# Replacements in a nanobody against a bacterial cupin domain protein

The target is a bacterial (S)-ureidoglycine aminohydrolase cupin domain-containing protein, or possibly one domain of it.

Target sequence: MNPNRKGHPLSLLKSVDTNPSFSPNESKALPERVIAGDPAFKTWAQDAAKDDLVHTGVWEATPGETRSIKGETFEFCHILSGVVEITPDAGDTVTYRAGDSFVMKPGFTGVWKTIETVRKIYVTVG

Starting nanobody (VHH): DVQLVESGGGLVQPGGSLRLSCAASESNLSYHDMAWYRQGPGEQRELVAVIEAEYSISYADSVKGRFTISRDNAKNMVYLLMSNLRPEDTAVYYCNRGSGSPWGQGTQVTVSS

A model of the two together, with the target as the first chain:
């Protein structure tokens, strides 16, 4: 049943596809942010809310090491597969694997080191 | 290769404001790391502001608190809002992306009394 859609959202409940079949957007880090390797990124953007302030999707990175600088952005990550080491500038390295979750709060600076091709669900705010 | 087009520059007095725009002719910018650079007379091009794909924003120390990078996914645009401009901000401003593109023409910003 399709309710009358004029002026209303089509759905307020939306699944996140963790194994998407549609084509990702492919990208690289700015050269100034690469520390080691030649990591490549894939982004499957799936939702935007709150006037484009909240973004949800799936992201993948191949092995390599980049500067991670959150600035004003909050990010939640849930690791679906692979292995990543996160080293805050002000802290010790933490290893995250499938099933692990973490947040990077505004002001975070550190290193994102992909050890095995990592796939994550992300939610970014700001 | 994506052709990037910068606009919004001009002549402004110290303390003034300008908003620069970055558009792509044939590509979606929303999912790329994007950056603004500037090049003053006789200077090398320097990084000014970065907005990463899907997250995080950072600035050169010389512009923190005065410049704001943003994007509008619906319009496929990246912006640089420059406030409290100073004569040393005078430069040609360029945008570029993480996967790289040919440099555009840039947009001239001149801060002069």
């Amino acid at each position: 049943m399709n309710p009358n859609r004029k002026g209303h959202p089509l759905s307020l409940l939306k699944s996140v596809d963790t194994n998407p079949s549609f084509s990702p957007n492919e990208s690289k880090a700015l050269p100034e942010r690469v520390i080691a390797g030649d990591p490549a990124f894939k982004t499957w953007a799936q939702d935007a809310a709150k006037d484009d302030l909240v973004h949800t999707g799936v992201w993948e990175a191949t092995p390599g090491e980049t500067r991670s600088i959150k600035g004003e952005t909050f990010e939640f990550c849930h690791i679906l597969s692979g292995v990543v080491e996160i080293t805050p500038d002000a802290g010790d390295t933490v290893t995250y694997r499938a099933g692990d979750s973490f947040v990077m709060k505004p002001g975070f600076t550190g290193v994102w080191k992909t050890i095995e091709t990592v796939r994550k669900i992300y939610v970014t705010v700001g | 290769d994506v052709q990037l087009v910068e606009s919004g520059g001009g002549l402004v007095q110290p303390g003034g404001s300008l908003r620069l725009s970055c558009a792509a002719s044939e590509s979606n910018l929303s999912y790329h790391d994007m950056a603004w650079y500037r090049q003053g007379p006789g200077e090398q091009r320097e990084l000014v502001a970065v907005i990463e794909a899907e997250y995080s924003i950072s600035y050169a120390d010389s512009v923190k608190g005065r410049f704001t990078i943003s994007r509008d996914n619906a319009k496929n645009m990246v912006y640089l809002l420059m406030s409290n401009l100073r004569p040393e901000d005078t430069a040609v401003y360029y945008c570029n992306r993480g996967s790289g593109s040919p440099w555009g023409q840039g947009t001239q910003v001149t801060v002069s009394s």

The site includes a short target helix (P31 to R33), the adjacent L30, loop residues such as K70, and strand residues including N25, I69, Y122 and T124. The starting binder meets it largely through CDR2: V50 rests on target L30 and R33, E52 and S58 make polar contacts with target R33, and E54 lies against target Y122. Numbering is sequential along each chain and follows no antibody scheme.

All structures and outcomes come from computer prediction of the interface, with nothing measured in a lab. Each design is made from the best so far, the incumbent, and compared with it.

## Y31L and G98S

Binder Y31 in CDR1 rests on target N25 and A45, while G98 in CDR3 grazes target K28 to P31. Replacing them with leucine and serine is predicted to be neutral, so the starting design remains the incumbent. L31 loses target A45 but makes a backbone hydrogen bond to N25, and S98 bonds to the backbone of target K28. The gains and the loss may cancel.

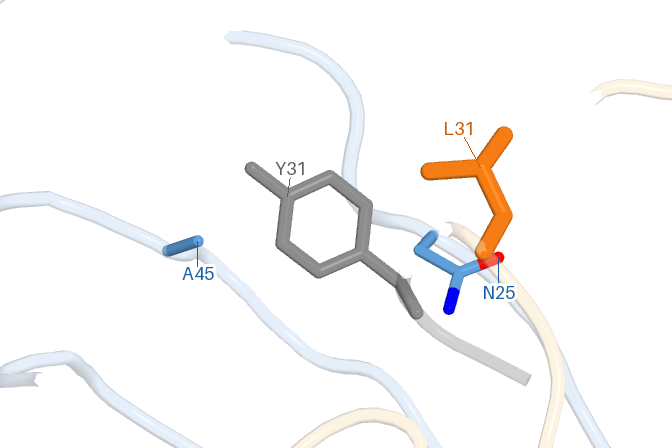
Y31L beside target N25 and A45, with the old side chain gray, the new one orange and target residues blue. Dashes in these pictures mark polar contacts in a single prediction; a bond that most other predictions lack is treated as absent in the text.

## Y31I and Y55F

Binder Y31, on target N25 and A45, becomes isoleucine, and Y55 in CDR2, which brushes target T73 and T124, loses its hydroxyl. The design comes out behind in the prediction and is dropped. It cannot be placed reliably on the target, so contacts do not reveal which replacement is responsible.

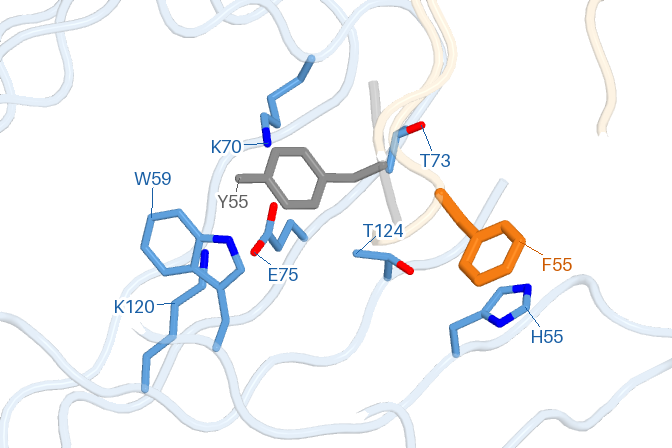
Y55F among target residues including H55, T73 and T124.

## S30I

Binder S30 in CDR1 has no consistent contact with the target. Isoleucine here is predicted to be beneficial, and this design becomes the incumbent. I30 makes no lasting contact either, which leaves the gain unexplained.

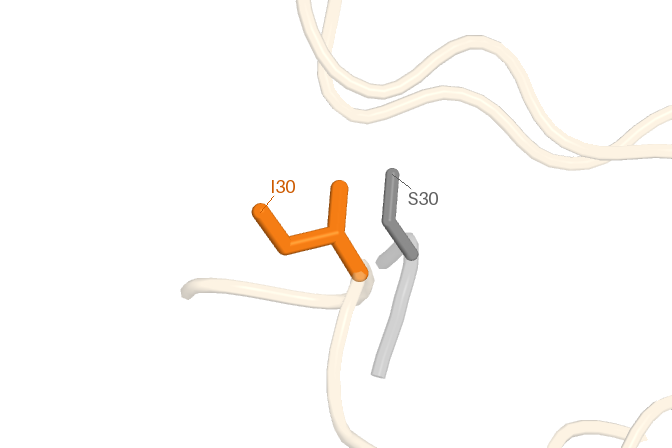
S30I, with no target residue near enough to draw.

## V50L and G98P

Binder V50 sits against target L30 and R33, and G98 skims target K28 to P31. With leucine and proline in their places, the design is a far poorer predicted binder and is set aside. No dependable arrangement of the complex emerges. Leucine may crowd a snug contact, or proline may restrict the CDR3 backbone.

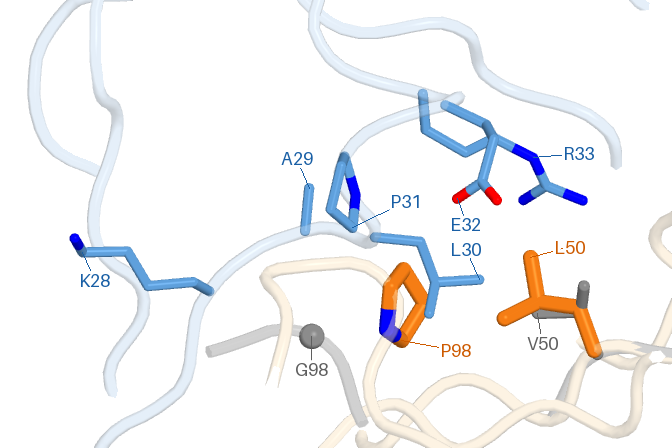
V50L and G98P laid onto the earlier design's pose, beside target K28 to R33.

## E52I and S56Y

In the incumbent, binder E52 forms salt bridges with target R33 and K70, while S56 hydrogen-bonds to target K70 and E75 and touches T73. Changing them to isoleucine and tyrosine is predicted to be strongly deleterious, and neither is kept. The binding geometry becomes uncertain. Lost charge pairing and a bulky ring in place of a small serine are both plausible causes.

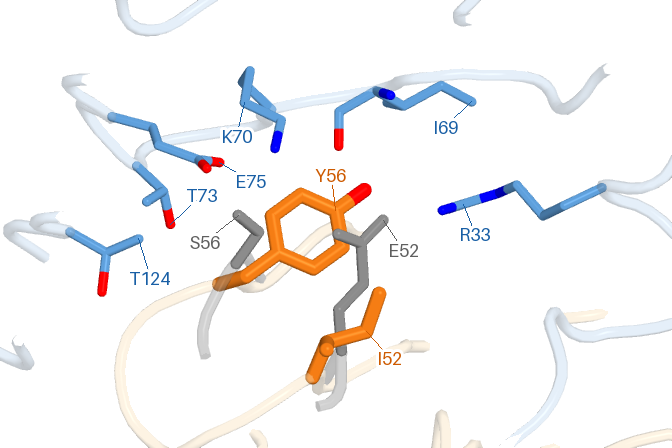
E52I and S56Y overlaid on the earlier design's pose, near target R33, K70, T73 and E75.

## E54K

Binder E54 lies on target W59 and Y122, pairs with K120, sits near the like-charged E75 and has a backbone hydrogen bond to T124. Reversing its charge is predicted to be harmful, so the glutamate stays. The variant has no reliable placement. Lysine should ease repulsion from target E75, but it may fit poorly and would probably repel K120 instead.

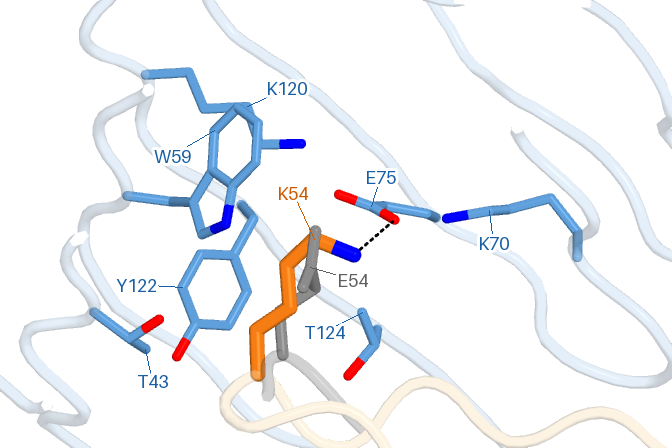
E54K with target W59, E75, K120, Y122 and T124.

## S56Y and S99D

Binder S56, in contact with target K70, T73 and E75, becomes tyrosine, and S99 in CDR3, just reaching target K28, becomes aspartate. The prediction puts this design far behind the incumbent, which stands. The new contacts cannot be assigned with confidence. Both designs containing Y56 fall sharply, suggesting that the ring is too large, although it is never tested alone.

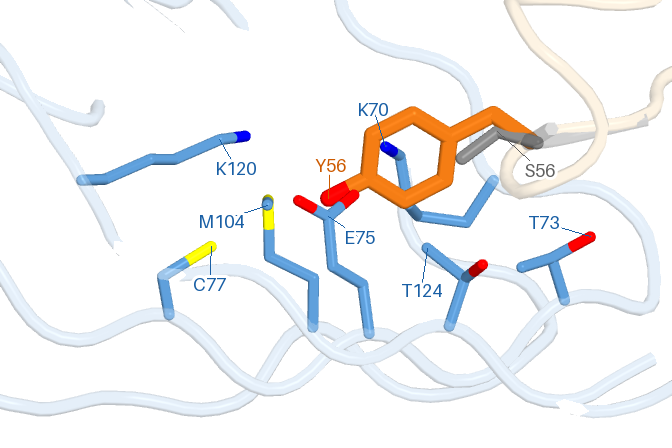
S56Y laid onto the earlier design's pose, near target K70, T73 and E75.

## Y31W

Tryptophan replaces binder Y31, which lies against target N25 and A45. The change is predicted to be harmless but brings no advantage, so tyrosine is retained. W31 touches the same residues, and its larger ring apparently finds nothing more to use.

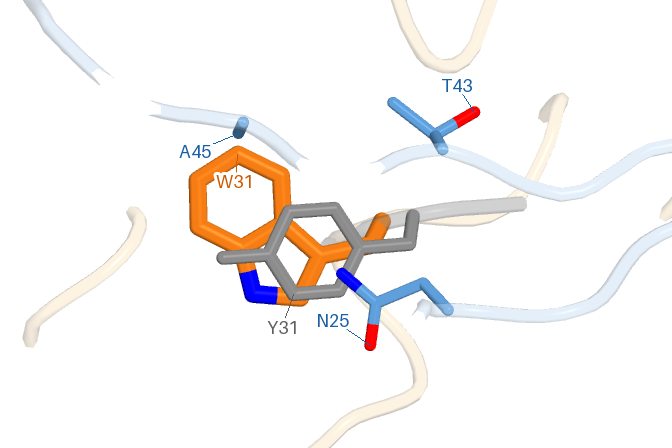
Y31W next to target N25, T43 and A45.

## D33Y and E54D

Binder D33 in CDR1, in glancing contact with target K28 to L30 and F41, becomes tyrosine. E54, which meets target W59, K120, Y122 and T124, is shortened to aspartate. The result is a much poorer predicted binder and is discarded. Its position on the target is unresolved. The ring may crowd the interface, or the shorter acid may fall short of glutamate's partners.

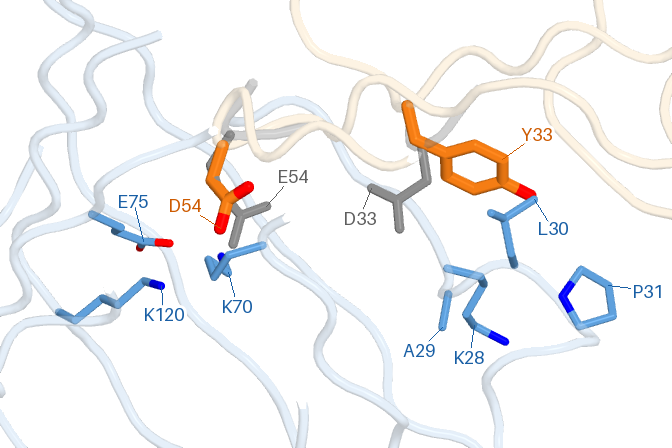
D33Y and E54D with target K28 to P31, K70, E75 and K120.

## Y55L

Binder Y55 leans on target H55 in the incumbent. Leucine in its place is predicted to be very harmful and is not adopted. The complex no longer takes a well-defined form. Since this is the only replacement, the tyrosine seems important, perhaps because a flat ring suits the histidine better than a branched chain does.

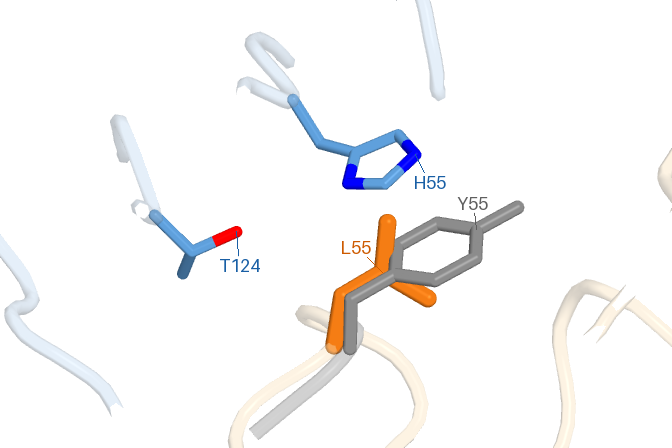
Y55L beside target H55 and T124.

## H32T and I57K

Binder H32 in CDR1 lightly touches target E26 and S27, and I57 in CDR2 has a backbone hydrogen bond to target T73. With threonine and lysine there, the design comes out ahead in the prediction, and both replacements are carried forward.

T32 remains as peripheral as the histidine. K57 keeps the bond to target T73 and adds a backbone-to-backbone bond with E72, while binder E54 gains packing against target T124. CDR2 may be settling more closely along this target loop.

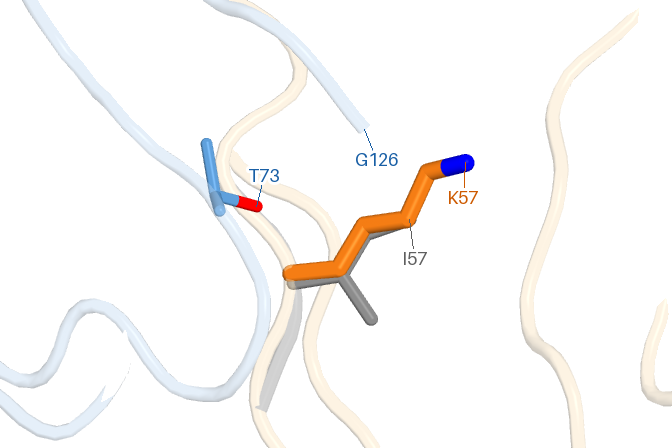
I57K near target T73 and G126.

## Y31H and E54V

Binder Y31, now resting on target N25, becomes histidine. E54, which pairs with target K120 and lies on Y122 and T124 near E75, becomes valine. This is a better predicted binder and takes over as incumbent.

H31 still touches target N25. V54 gives up the salt bridge but contacts target W59, Y122 and T124 and keeps the backbone bond. A compact nonpolar side chain probably suits this aromatic patch and, unlike an acid or lysine, repels neither target E75 nor K120. A contribution from H31 cannot be excluded.

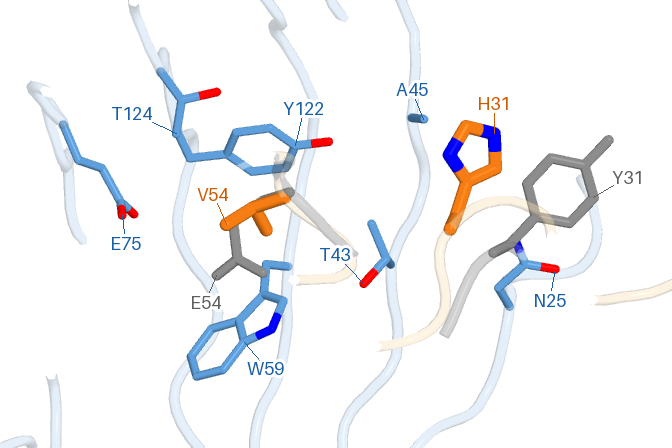
Y31H and E54V with target N25, W59, E75, Y122 and T124.

## S56Q

Binder S56, which at this stage rests on target T73, is lengthened to glutamine. The replacement is predicted to be deleterious and is left out. Q56 touches target K70 and T73 and hydrogen-bonds to K70, while binder E52 loses its salt bridge to that lysine. The new bond may not repay the cost of accommodating a longer, flexible side chain.

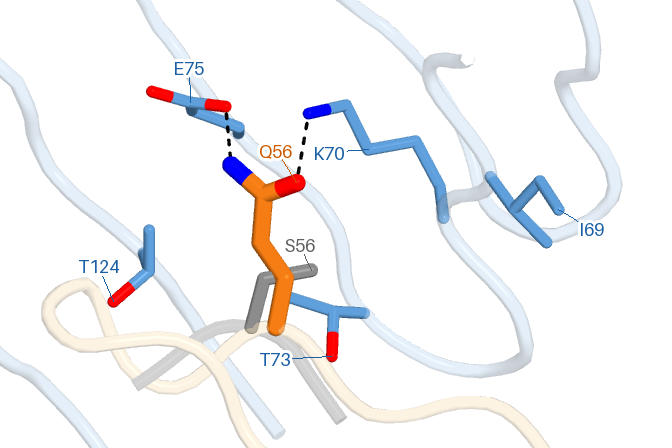
S56Q among target I69, K70, T73 and E75.

## T32H

Binder T32, now against target S27, reverts to histidine. The prediction puts this design about level with the incumbent, so threonine stays. H32 makes the same contact. This indifference suggests that I57K supplied the gain when it was paired with H32T, though the surrounding sequence has since changed.

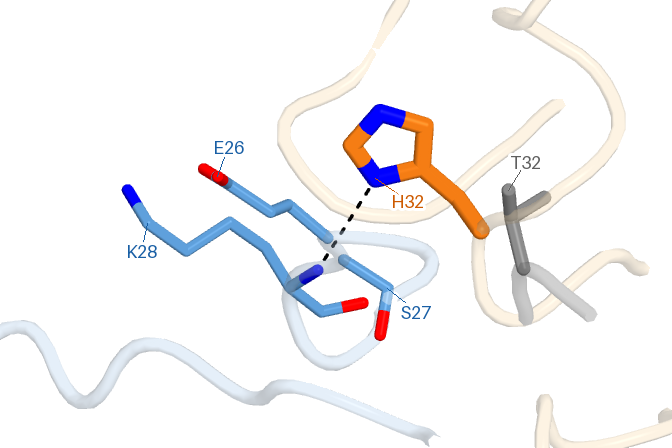
T32H beside target E26, S27 and K28.

## S56V

Valine takes the place of binder S56, next to target T73. It is predicted to be helpful and joins the incumbent. V56 nestles against target K70 and T73, and binder K57 gains a hydrogen bond to the backbone of target G126.

The salt bridge from binder E52 to target K70 disappears here too, so its loss alone is unlikely to explain the glutamine result. Size is a likelier distinction: valine may fill a space too small for glutamine or tyrosine.

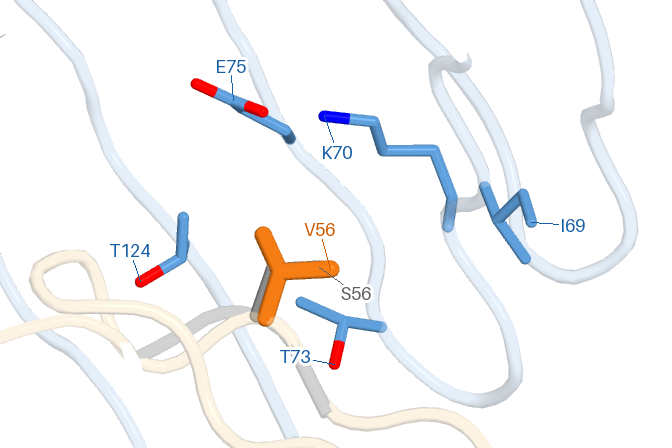
S56V among target I69, K70, T73 and E75.

## E52D and K57T

Binder E52 forms a salt bridge with target R33, and K57 hydrogen-bonds to target E72, T73 and G126. Shortening them to aspartate and threonine gives a poorer predicted binder, and the incumbent holds.

Binder D52 has no stable partner, and T57 keeps only the bond to target T73. Binder Y59 also leaves target E72, although H31 gains a hydrogen bond to target N25. Reach probably matters at one or both replaced positions, but their effects cannot be separated.

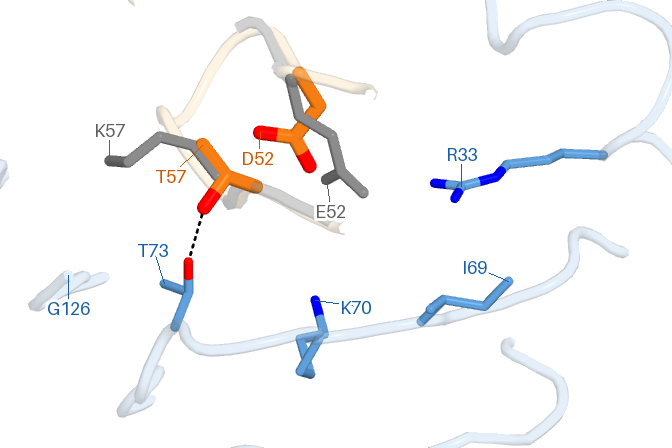
E52D and K57T with target R33, K70, T73 and G126.

## S58I

Binder S58, hydrogen-bonded to target R33, becomes isoleucine. The design comes out far behind in the prediction, and serine is kept. I58 touches target I69 but cannot supply that bond. Binder Y37 loses its packing on target E32, V50 its packing on target R33, and K57 its backbone bond with target E72. These scattered losses suggest that the larger, nonpolar side chain shifts the binder's seating.

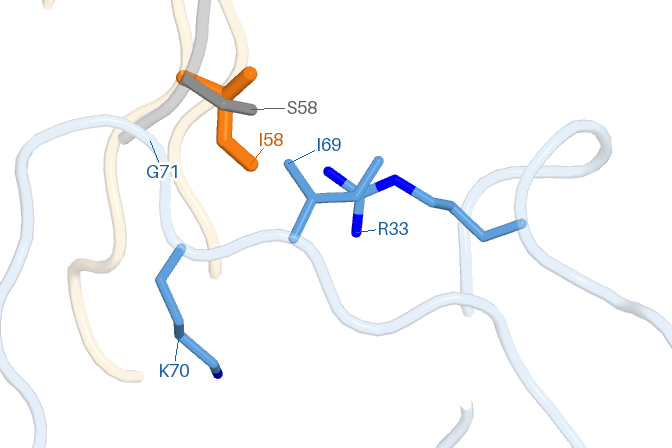
S58I near target R33, I69, K70 and G71.

## G98R and G100L

In CDR3, binder G98 brushes target K28 to L30, and G100 just reaches target P31. Arginine and leucine at these positions are predicted to be strongly deleterious, leaving the incumbent unchanged.

R98 lies along target K28 to P31 but brings its positive charge close to K28. L100 finds no consistent partner, and binder K57 loses its bond to target G126. Repulsion or the loss of glycine's flexibility may outweigh the added packing.

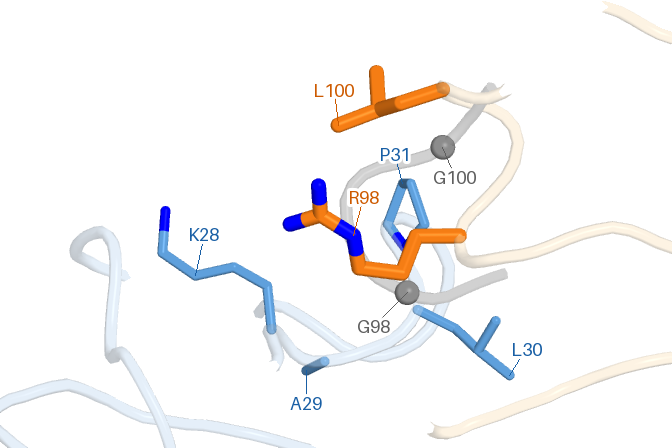
G98R and G100L alongside target K28 to P31.

## The final design

The best design carries S30I, Y31H, H32T, E54V, S56V and I57K. It is a far better predicted binder than the starting nanobody, and its interface is modelled with confidence.

Final sequence: DVQLVESGGGLVQPGGSLRLSCAASESNLIHTDMAWYRQGPGEQRELVAVIEAVYVKSYADSVKGRFTISRDNAKNMVYLLMSNLRPEDTAVYYCNRGSGSPWGQGTQVTVSS

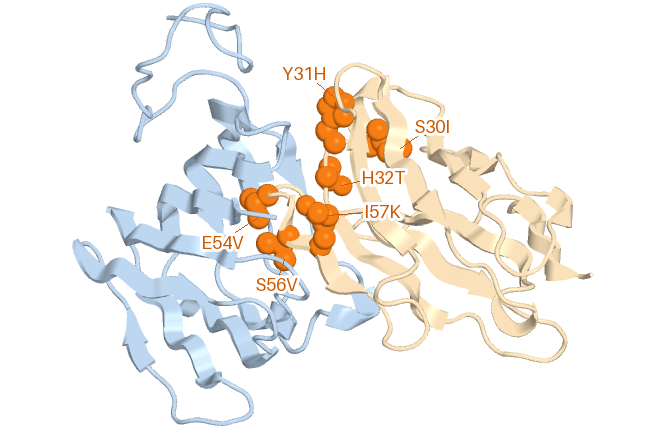
The whole final complex, with the target pale blue, the binder pale orange and side chains that differ from the start as orange spheres.

## What this target wants from a binder

The predictions favor an interface carried by CDR2, with compact nonpolar side chains flanking a tyrosine. Binder V54 lies on target W59 and Y122, Y55 on target H55, and V56 on target K70 and T73. Lysine appears to suit binder position 57, where the backbone bonds to target E72 and T73 and the long side chain reaches G126.

Around target R33, the favored binder residues are the original ones: valine at 50 for packing, glutamate at 52 for the salt bridge, and a small, hydrogen-bonding serine at 58. Support comes from binder A35 on target L30, Y37 on target E32, Y59 on target E72, and S99 on target K28 and A29. Binder positions 31 and 32 tolerate some variety, and isoleucine is favored at 30 without an evident contact.

Single replacements in the binder argue against lysine at 54, leucine at 55, glutamine at 56 and isoleucine at 58. Less certainly, because the changes come in pairs, the predictions also disfavor shortening or removing the acid at 52, a ring at 33 or 56, a larger residue at 50, and rigid or bulky residues in place of the CDR3 glycines.